# Antibody variants against a putative transcriptional regulator from Clostridioides difficile

Our target is a putative transcriptional regulator from Clostridioides difficile: MNYNLIKVIFSLFKKKSGYTFTNFLNKVRVEKSKKYILKKNLSILDVAVLIGFNSQNYYSIIFKKFNNFTPIEYKNIYN

Here is the starting antibody Fv, with its heavy chain (HC) and light chain (LC) each numbered sequentially: VH: QVQLQESGPGLVKPSETLSLTCTVSGFLDPKYAYHWVRQAPGKGLEWLGVIVASGSAQYNTPFTSRLTISVDTSKNQFSLKLSSVTAADTAVYYCARNEDRAFFHWGQGTLVTVSS VL: EIVLTQSPDFQSVTPKEKVTITCRASQSVDDDLHWYQQKPDQSPKLLIKHASELMSGIPSRFSGSGSGTDFTLTINSLEAEDAATYYCQQAEGLPFTFGQGTKLEIK

Predicted starting complex, target first:
Amino acid sequence: MNYNLIKVIFSLFKKKSGYTFTNFLNKVRVEKSKKYILKKNLSILDVAVLIGFNSQNYYSIIFKKFNNFTPIEYKNIYN
Amino acid sequence: QVQLQESGPGLVKPSETLSLTCTVSGFLDPKYAYHWVRQAPGKGLEWLGVIVASGSAQYNTPFTSRLTISVDTSKNQFSLKLSSVTAADTAVYYCARNEDRAFFHWGQGTLVTVSS
Amino acid sequence: EIVLTQSPDFQSVTPKEKVTITCRASQSVDDDLHWYQQKPDQSPKLLIKHASELMSGIPSRFSGSGSGTDFTLTINSLEAEDAATYYCQQAEGLPFTFGQGTKLEIK
Repeated sequence: MNYNLIKVIFSLFKKKSGYTFTNFLNKVRVEKSKKYILKKNLSILDVAVLIGFNSQNYYSIIFKKFNNFTPIEYKNIYN
Repeated sequence: QVQLQESGPGLVKPSETLSLTCTVSGFLDPKYAYHWVRQAPGKGLEWLGVIVASGSAQYNTPFTSRLTISVDTSKNQFSLKLSSVTAADTAVYYCARNEDRAFFHWGQGTLVTVSS
Repeated sequence: EIVLTQSPDFQSVTPKEKVTITCRASQSVDDDLHWYQQKPDQSPKLLIKHASELMSGIPSRFSGSGSGTDFTLTINSLEAEDAATYYCQQAEGLPFTFGQGTKLEIK
């Protein structure tokens, strides 16, 4: 695979979207996770795994980055 | 049961900052969130924002540049500052706490008039 | 943002009659729709949570129904004390939003 071609694809993605590919994927994952957080039979760990994060801690950091709340704090807004 | 009480100046000059405090009975419970809602005279209810006991907050979109909500857990208080006010910011301001996704607990409200 | 549209904006009603107020959401809010009553110079008072759950101490003449996008508040036999403004509010997502209100007066 051409390394320079991969760089161009990732650069074009950032230019068009305003995000790195990883940041965009994380944003989409976090937004999808909001409804699962509110389900009473799912732990935050269950939600992290379901959405494709490798750990609850990393999920929580990314969630707070985009929403200014941890997943638990977000759930408590609806408590 | 929890009780909420708004306090602050009732009169604010245009272009200045509106500042209100809500005092919460007991303590700021991290299991809940604390909200500001306002109502212009003769108008409907408008949600302004929410804060949790850790100090994290979110604001309604029109207010993101002018509104700050903060907590002081040692005083069991959360506060609102709205900068660059105009006559359109004249309203009764309520603090509220959610319970079971609804606003069961409201302060009595305080009228803030923006006038020269 | 989820817009809630109430109908009617205003209604003048004879005592003992049935009153129906509707709330329509711009997208599904499931059952996260709540109804408040506000009398002049008072804070809003939660009447019904989750579309249909009547709060303790609220008269049984009040009821709520609906899910998704279309919701109804009903007062089966209007009393004079029910003259107030009624608001629906969604808690499906931030920002939380209110309907524009329905003012109810007694003839």

Every structure and every effect on binding here is predicted by a model, not measured.

1. We begin with HC P30S, which in the model looks like neither a better nor a worse binder than the parent sequence, meaning our best design so far. This CDR-H1 proline hydrogen-bonds to target N76 through its backbone, and serine does the same. A main-chain bond needs no particular side chain, which probably explains the tie. We keep proline.

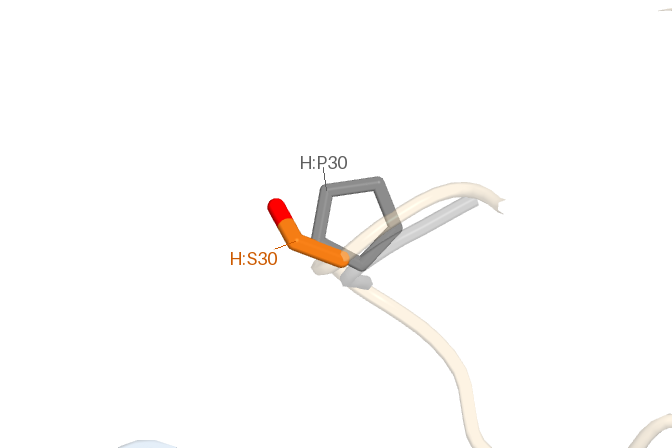
HC P30S is shown with no target residue near enough to draw; in the close-ups, the old side chain is gray, the new one orange and any target residues blue. Only one of the repeated predictions is pictured each time, with dashes for its possible hydrogen bonds; only those that persist from model to model count as bonds in the text.

2. In CDR-H2, the HC V52L substitution decreases predicted affinity for the target. Valine rests against target F69 and E73, whereas with leucine the model cannot place the antibody reliably. Leucine is also hydrophobic but reaches farther, so the space may be too tight for it, although we have no new contacts to check that against. Valine stays.

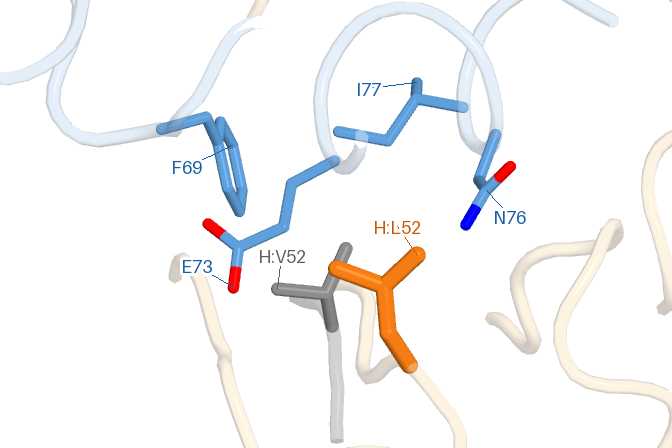
HC V52L is shown with target F69, E73, N76 and I77.

3. Computed binding by the HC S56T variant resembles that of the parent sequence. This CDR-H2 serine hydrogen-bonds to target K64 and the backbone of target N68, and lies against target N68 and F69. Threonine keeps the packing but drops those bonds, and HC Q58 loses its bond to the backbone of target N67. These polar contacts seem to add little here, perhaps because water can replace them. We stay with serine.

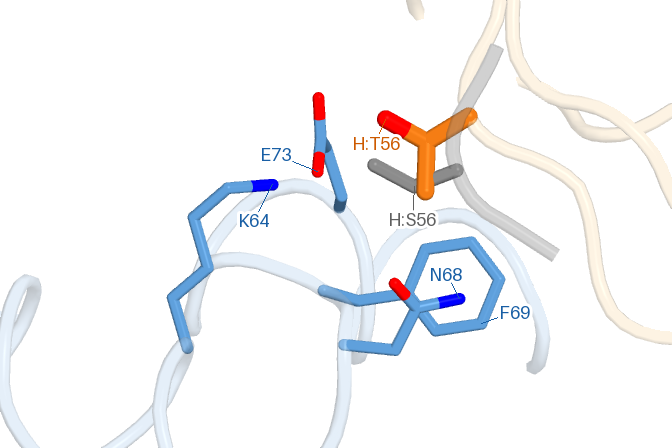
HC S56T is shown with target K64, N68, F69 and E73.

4. Now take HC S54G, also in CDR-H2. The prediction: it does nothing to binding. The serine hydrogen-bonds to target E73, while glycine makes no lasting contact with the target. A hydroxyl suits a carboxylate, but both must shed water to pair up, so the net gain may be small. The parent sequence is unchanged.

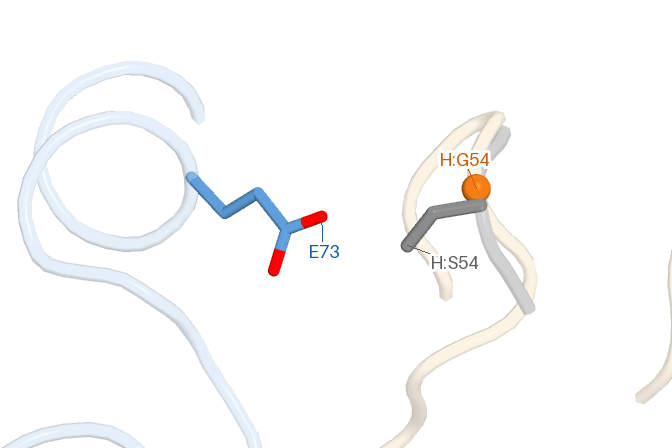
HC S54G is shown with target E73.

5. Once HC D100S is made, the antibody is expected to grip the target about as tightly as the parent sequence does. With either residue, this CDR-H3 position forms a backbone-to-backbone hydrogen bond with target N79. The negative charge therefore appears dispensable, though we retain aspartate.

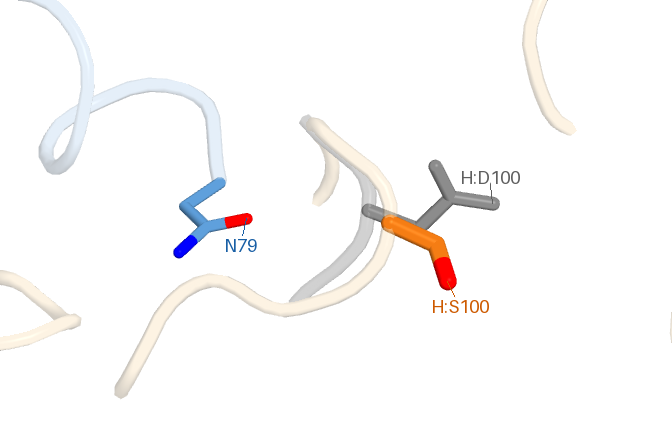
HC D100S is shown with target N79.

6. Swap in HC A57F and the modelled antibody ends up binding much like the parent sequence. The backbone of this CDR-H2 residue bonds to target N68 before and after, and the new ring finds no contact of its own. Nearby, HC S56 gains a hydrogen bond to target E73, while HC Q58 loses its bond to the backbone of target N67. The bulk seems tolerated but unused, and alanine remains.

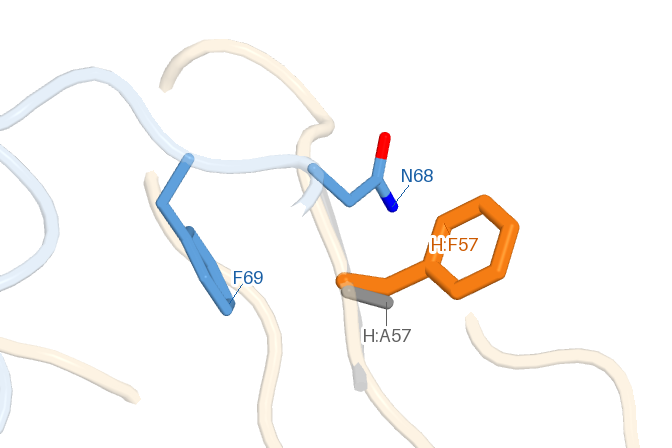
HC A57F is shown with target N68 and F69.

7. The HC R101I variant looks, in the prediction, like a worse binder than the parent sequence. This CDR-H3 arginine lies against target Y78, and their backbones share a hydrogen bond. With isoleucine, no dependable binding arrangement emerges. A long, flexible side chain can settle along an aromatic ring, and a shorter one branched near the backbone may fit poorly or disturb the loop. We keep arginine.

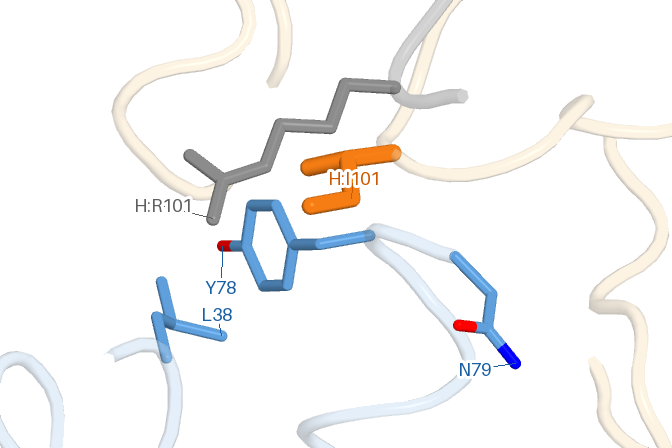
HC R101I is laid onto the pose of the parent sequence, with target L38, Y78 and N79.

8. Back in CDR-H2, the HC Q58G substitution increases computed affinity. Glutamine hydrogen-bonds to the backbone of target N67 and leans on target F69, whereas glycine only grazes that ring. HC S56 gains a bond to target E73, but it did so in trial 6 without benefit, so the contacts do not really explain the improvement. Perhaps glycine relieves crowding or lets the loop settle more comfortably. HC Q58G joins the parent sequence.

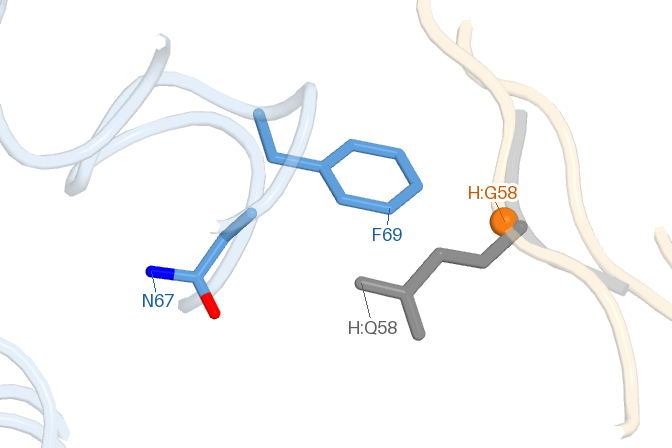
HC Q58G is shown with target N67 and F69.

9. Predicted binding by the HC A33G variant surpasses that of the updated parent sequence. In CDR-H1, alanine touches target I77. Glycine gives that up and forms a backbone-to-backbone hydrogen bond with target N76, while HC N98 now packs against target I77. Removing the methyl group plausibly lets the main chains approach closely enough to pair. We carry HC A33G forward too.

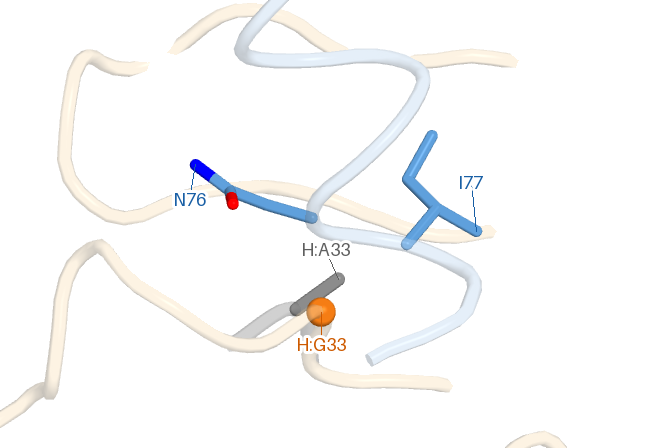
HC A33G is shown with target N76 and I77.

10. With HC V50W in place, the antibody is predicted to grip the target far more loosely than the parent sequence does. This CDR-H2 valine meets target I77, a natural match of compact hydrophobic side chains. With tryptophan, the model finds no convincing way to seat the antibody. The likely reason is that the large indole has no room here. Valine stays.

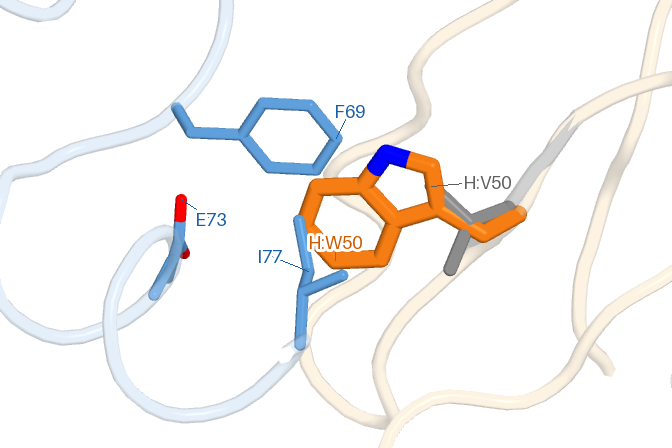
HC V50W is laid onto the pose of the parent sequence, with target F69, E73 and I77.

11. Next is HC N98A, in CDR-H3. The prediction: it reduces binding. Asparagine hydrogen-bonds to the backbone of target N76, I77 and N79, and also packs against target I77. Alanine merely brushes target I77 and N79, and LC F96 loses its contact with target I77. A methyl group seems to offer too little in exchange for what is removed, and we do not adopt it.

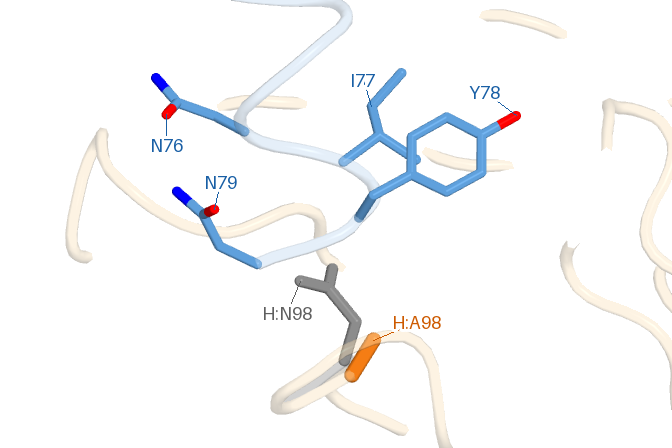
HC N98A is shown with target N76, I77, Y78 and N79.

12. Put in HC N98V and the antibody ends up a stronger predicted binder than the parent sequence. Valine also gives up asparagine's hydrogen bonds, but it packs against target Y78. LC L94 gains contact with that same tyrosine, and HC S56 picks up a bond to the backbone of target N68, as seen in the starting design. Meanwhile, HC E99 loses a main-chain bond with target N79, and LC F96 loses contact with target I77. The comparison with alanine suggests that the polar contacts can be traded away if enough hydrophobic packing replaces them. HC N98V enters the parent sequence.

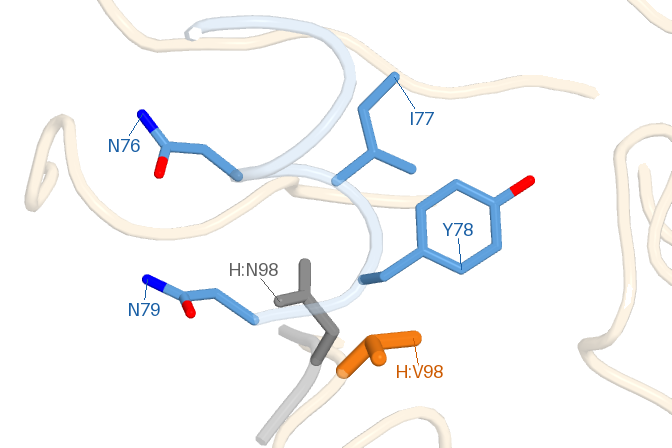
HC N98V is shown with target N76, I77, Y78 and N79.

13. The LC L94W variant, in CDR-L3, looks no better and no worse a binder than the parent sequence in the model. Leucine sits against target I77 and Y78, while tryptophan reaches target F69 and Y74 instead, and both bond to target Y78 through their backbone. LC A91 gains packing against target Y78, LC G93 adds a backbone hydrogen bond to it, and LC F96 regains target I77. The new contacts may simply offset the lost ones. We keep leucine.

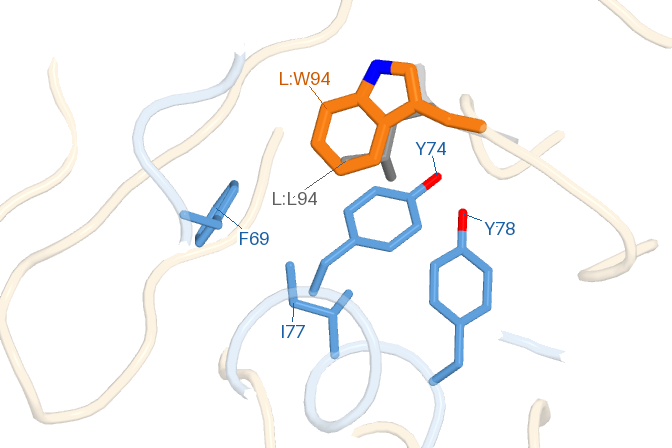
LC L94W is shown with target F69, Y74, I77 and Y78.

14. Returning to CDR-H1, the HC P30A substitution leaves predicted affinity about where it was. Alanine preserves the backbone hydrogen bond to target N76, just as serine did. This supports the idea that the main chain does the work here and does not need proline's rigid ring. The parent sequence stays as it is.

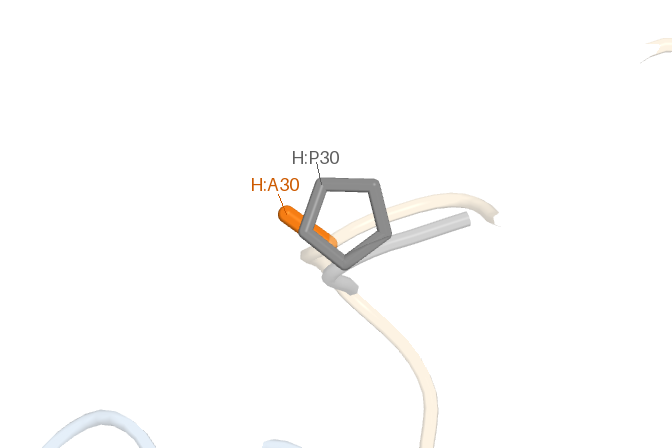
HC P30A is shown with no target residue near enough to draw.

15. Modelled binding by the HC S56M variant trails that of the parent sequence. By now, serine hydrogen-bonds to target K64, E73 and the backbone of N68, and touches target F69. Methionine offers only packing, against target N68, F69 and E73, and HC R101 loses its packing against target Y78. Threonine shed hydrogen bonds here without penalty, albeit in an earlier parent sequence, so their loss may not be the whole reason. A long nonpolar side chain may fit badly among these polar groups and shift the interface. We keep serine.

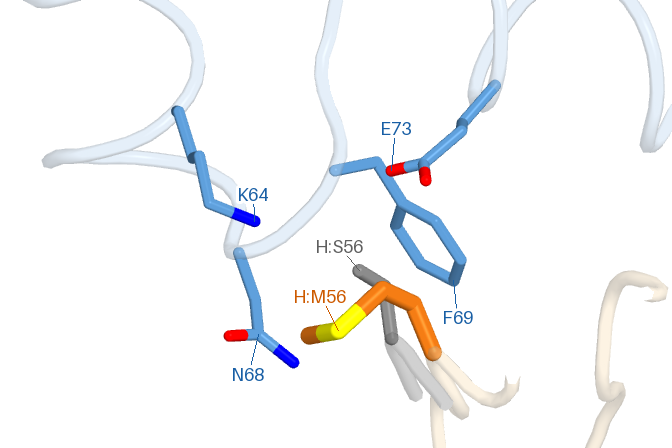
HC S56M is shown with target K64, N68, F69 and E73.

The best design overall is HC A33G + Q58G + N98V: VH: QVQLQESGPGLVKPSETLSLTCTVSGFLDPKYGYHWVRQAPGKGLEWLGVIVASGSAGYNTPFTSRLTISVDTSKNQFSLKLSSVTAADTAVYYCARVEDRAFFHWGQGTLVTVSS VL: EIVLTQSPDFQSVTPKEKVTITCRASQSVDDDLHWYQQKPDQSPKLLIKHASELMSGIPSRFSGSGSGTDFTLTINSLEAEDAATYYCQQAEGLPFTFGQGTKLEIK

It is predicted to bind far better than the starting design, with moderate confidence in the modelled interface.

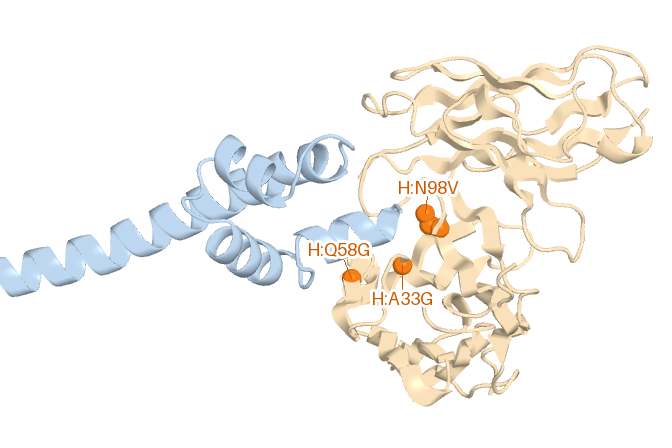
The whole final complex is shown with the target in pale blue, the antibody in pale orange and the side chains that differ from the start as orange spheres.

So what does this target want from a binder? The predictions favor hydrophobic packing around target F69, I77 and Y78, together with backbone hydrogen bonds along target N76 to N79. They favor compact valines for much of that packing: HC V50 against target I77, HC V52 against target F69 and E73, and HC V98 against target Y78. That tyrosine also meets LC L94, LC F96 and the long side chain of HC R101, which in the final design also packs against target L38 and bonds to its backbone. At HC 33 and HC 58 the model prefers glycine to the starting residues, and at HC 56 a small hydroxyl-bearing side chain fits.

There appears to be latitude at HC 30, HC 57 and HC 100, which contact the target through their backbones. HC 54 also accepts glycine, and LC 94 accepts tryptophan. The predictions argue against the added bulk of tryptophan at HC 50, leucine at HC 52 or methionine at HC 56, against isoleucine at HC 101, and against trimming HC 98 to alanine, which removes its hydrogen bonds without supplying packing in their place.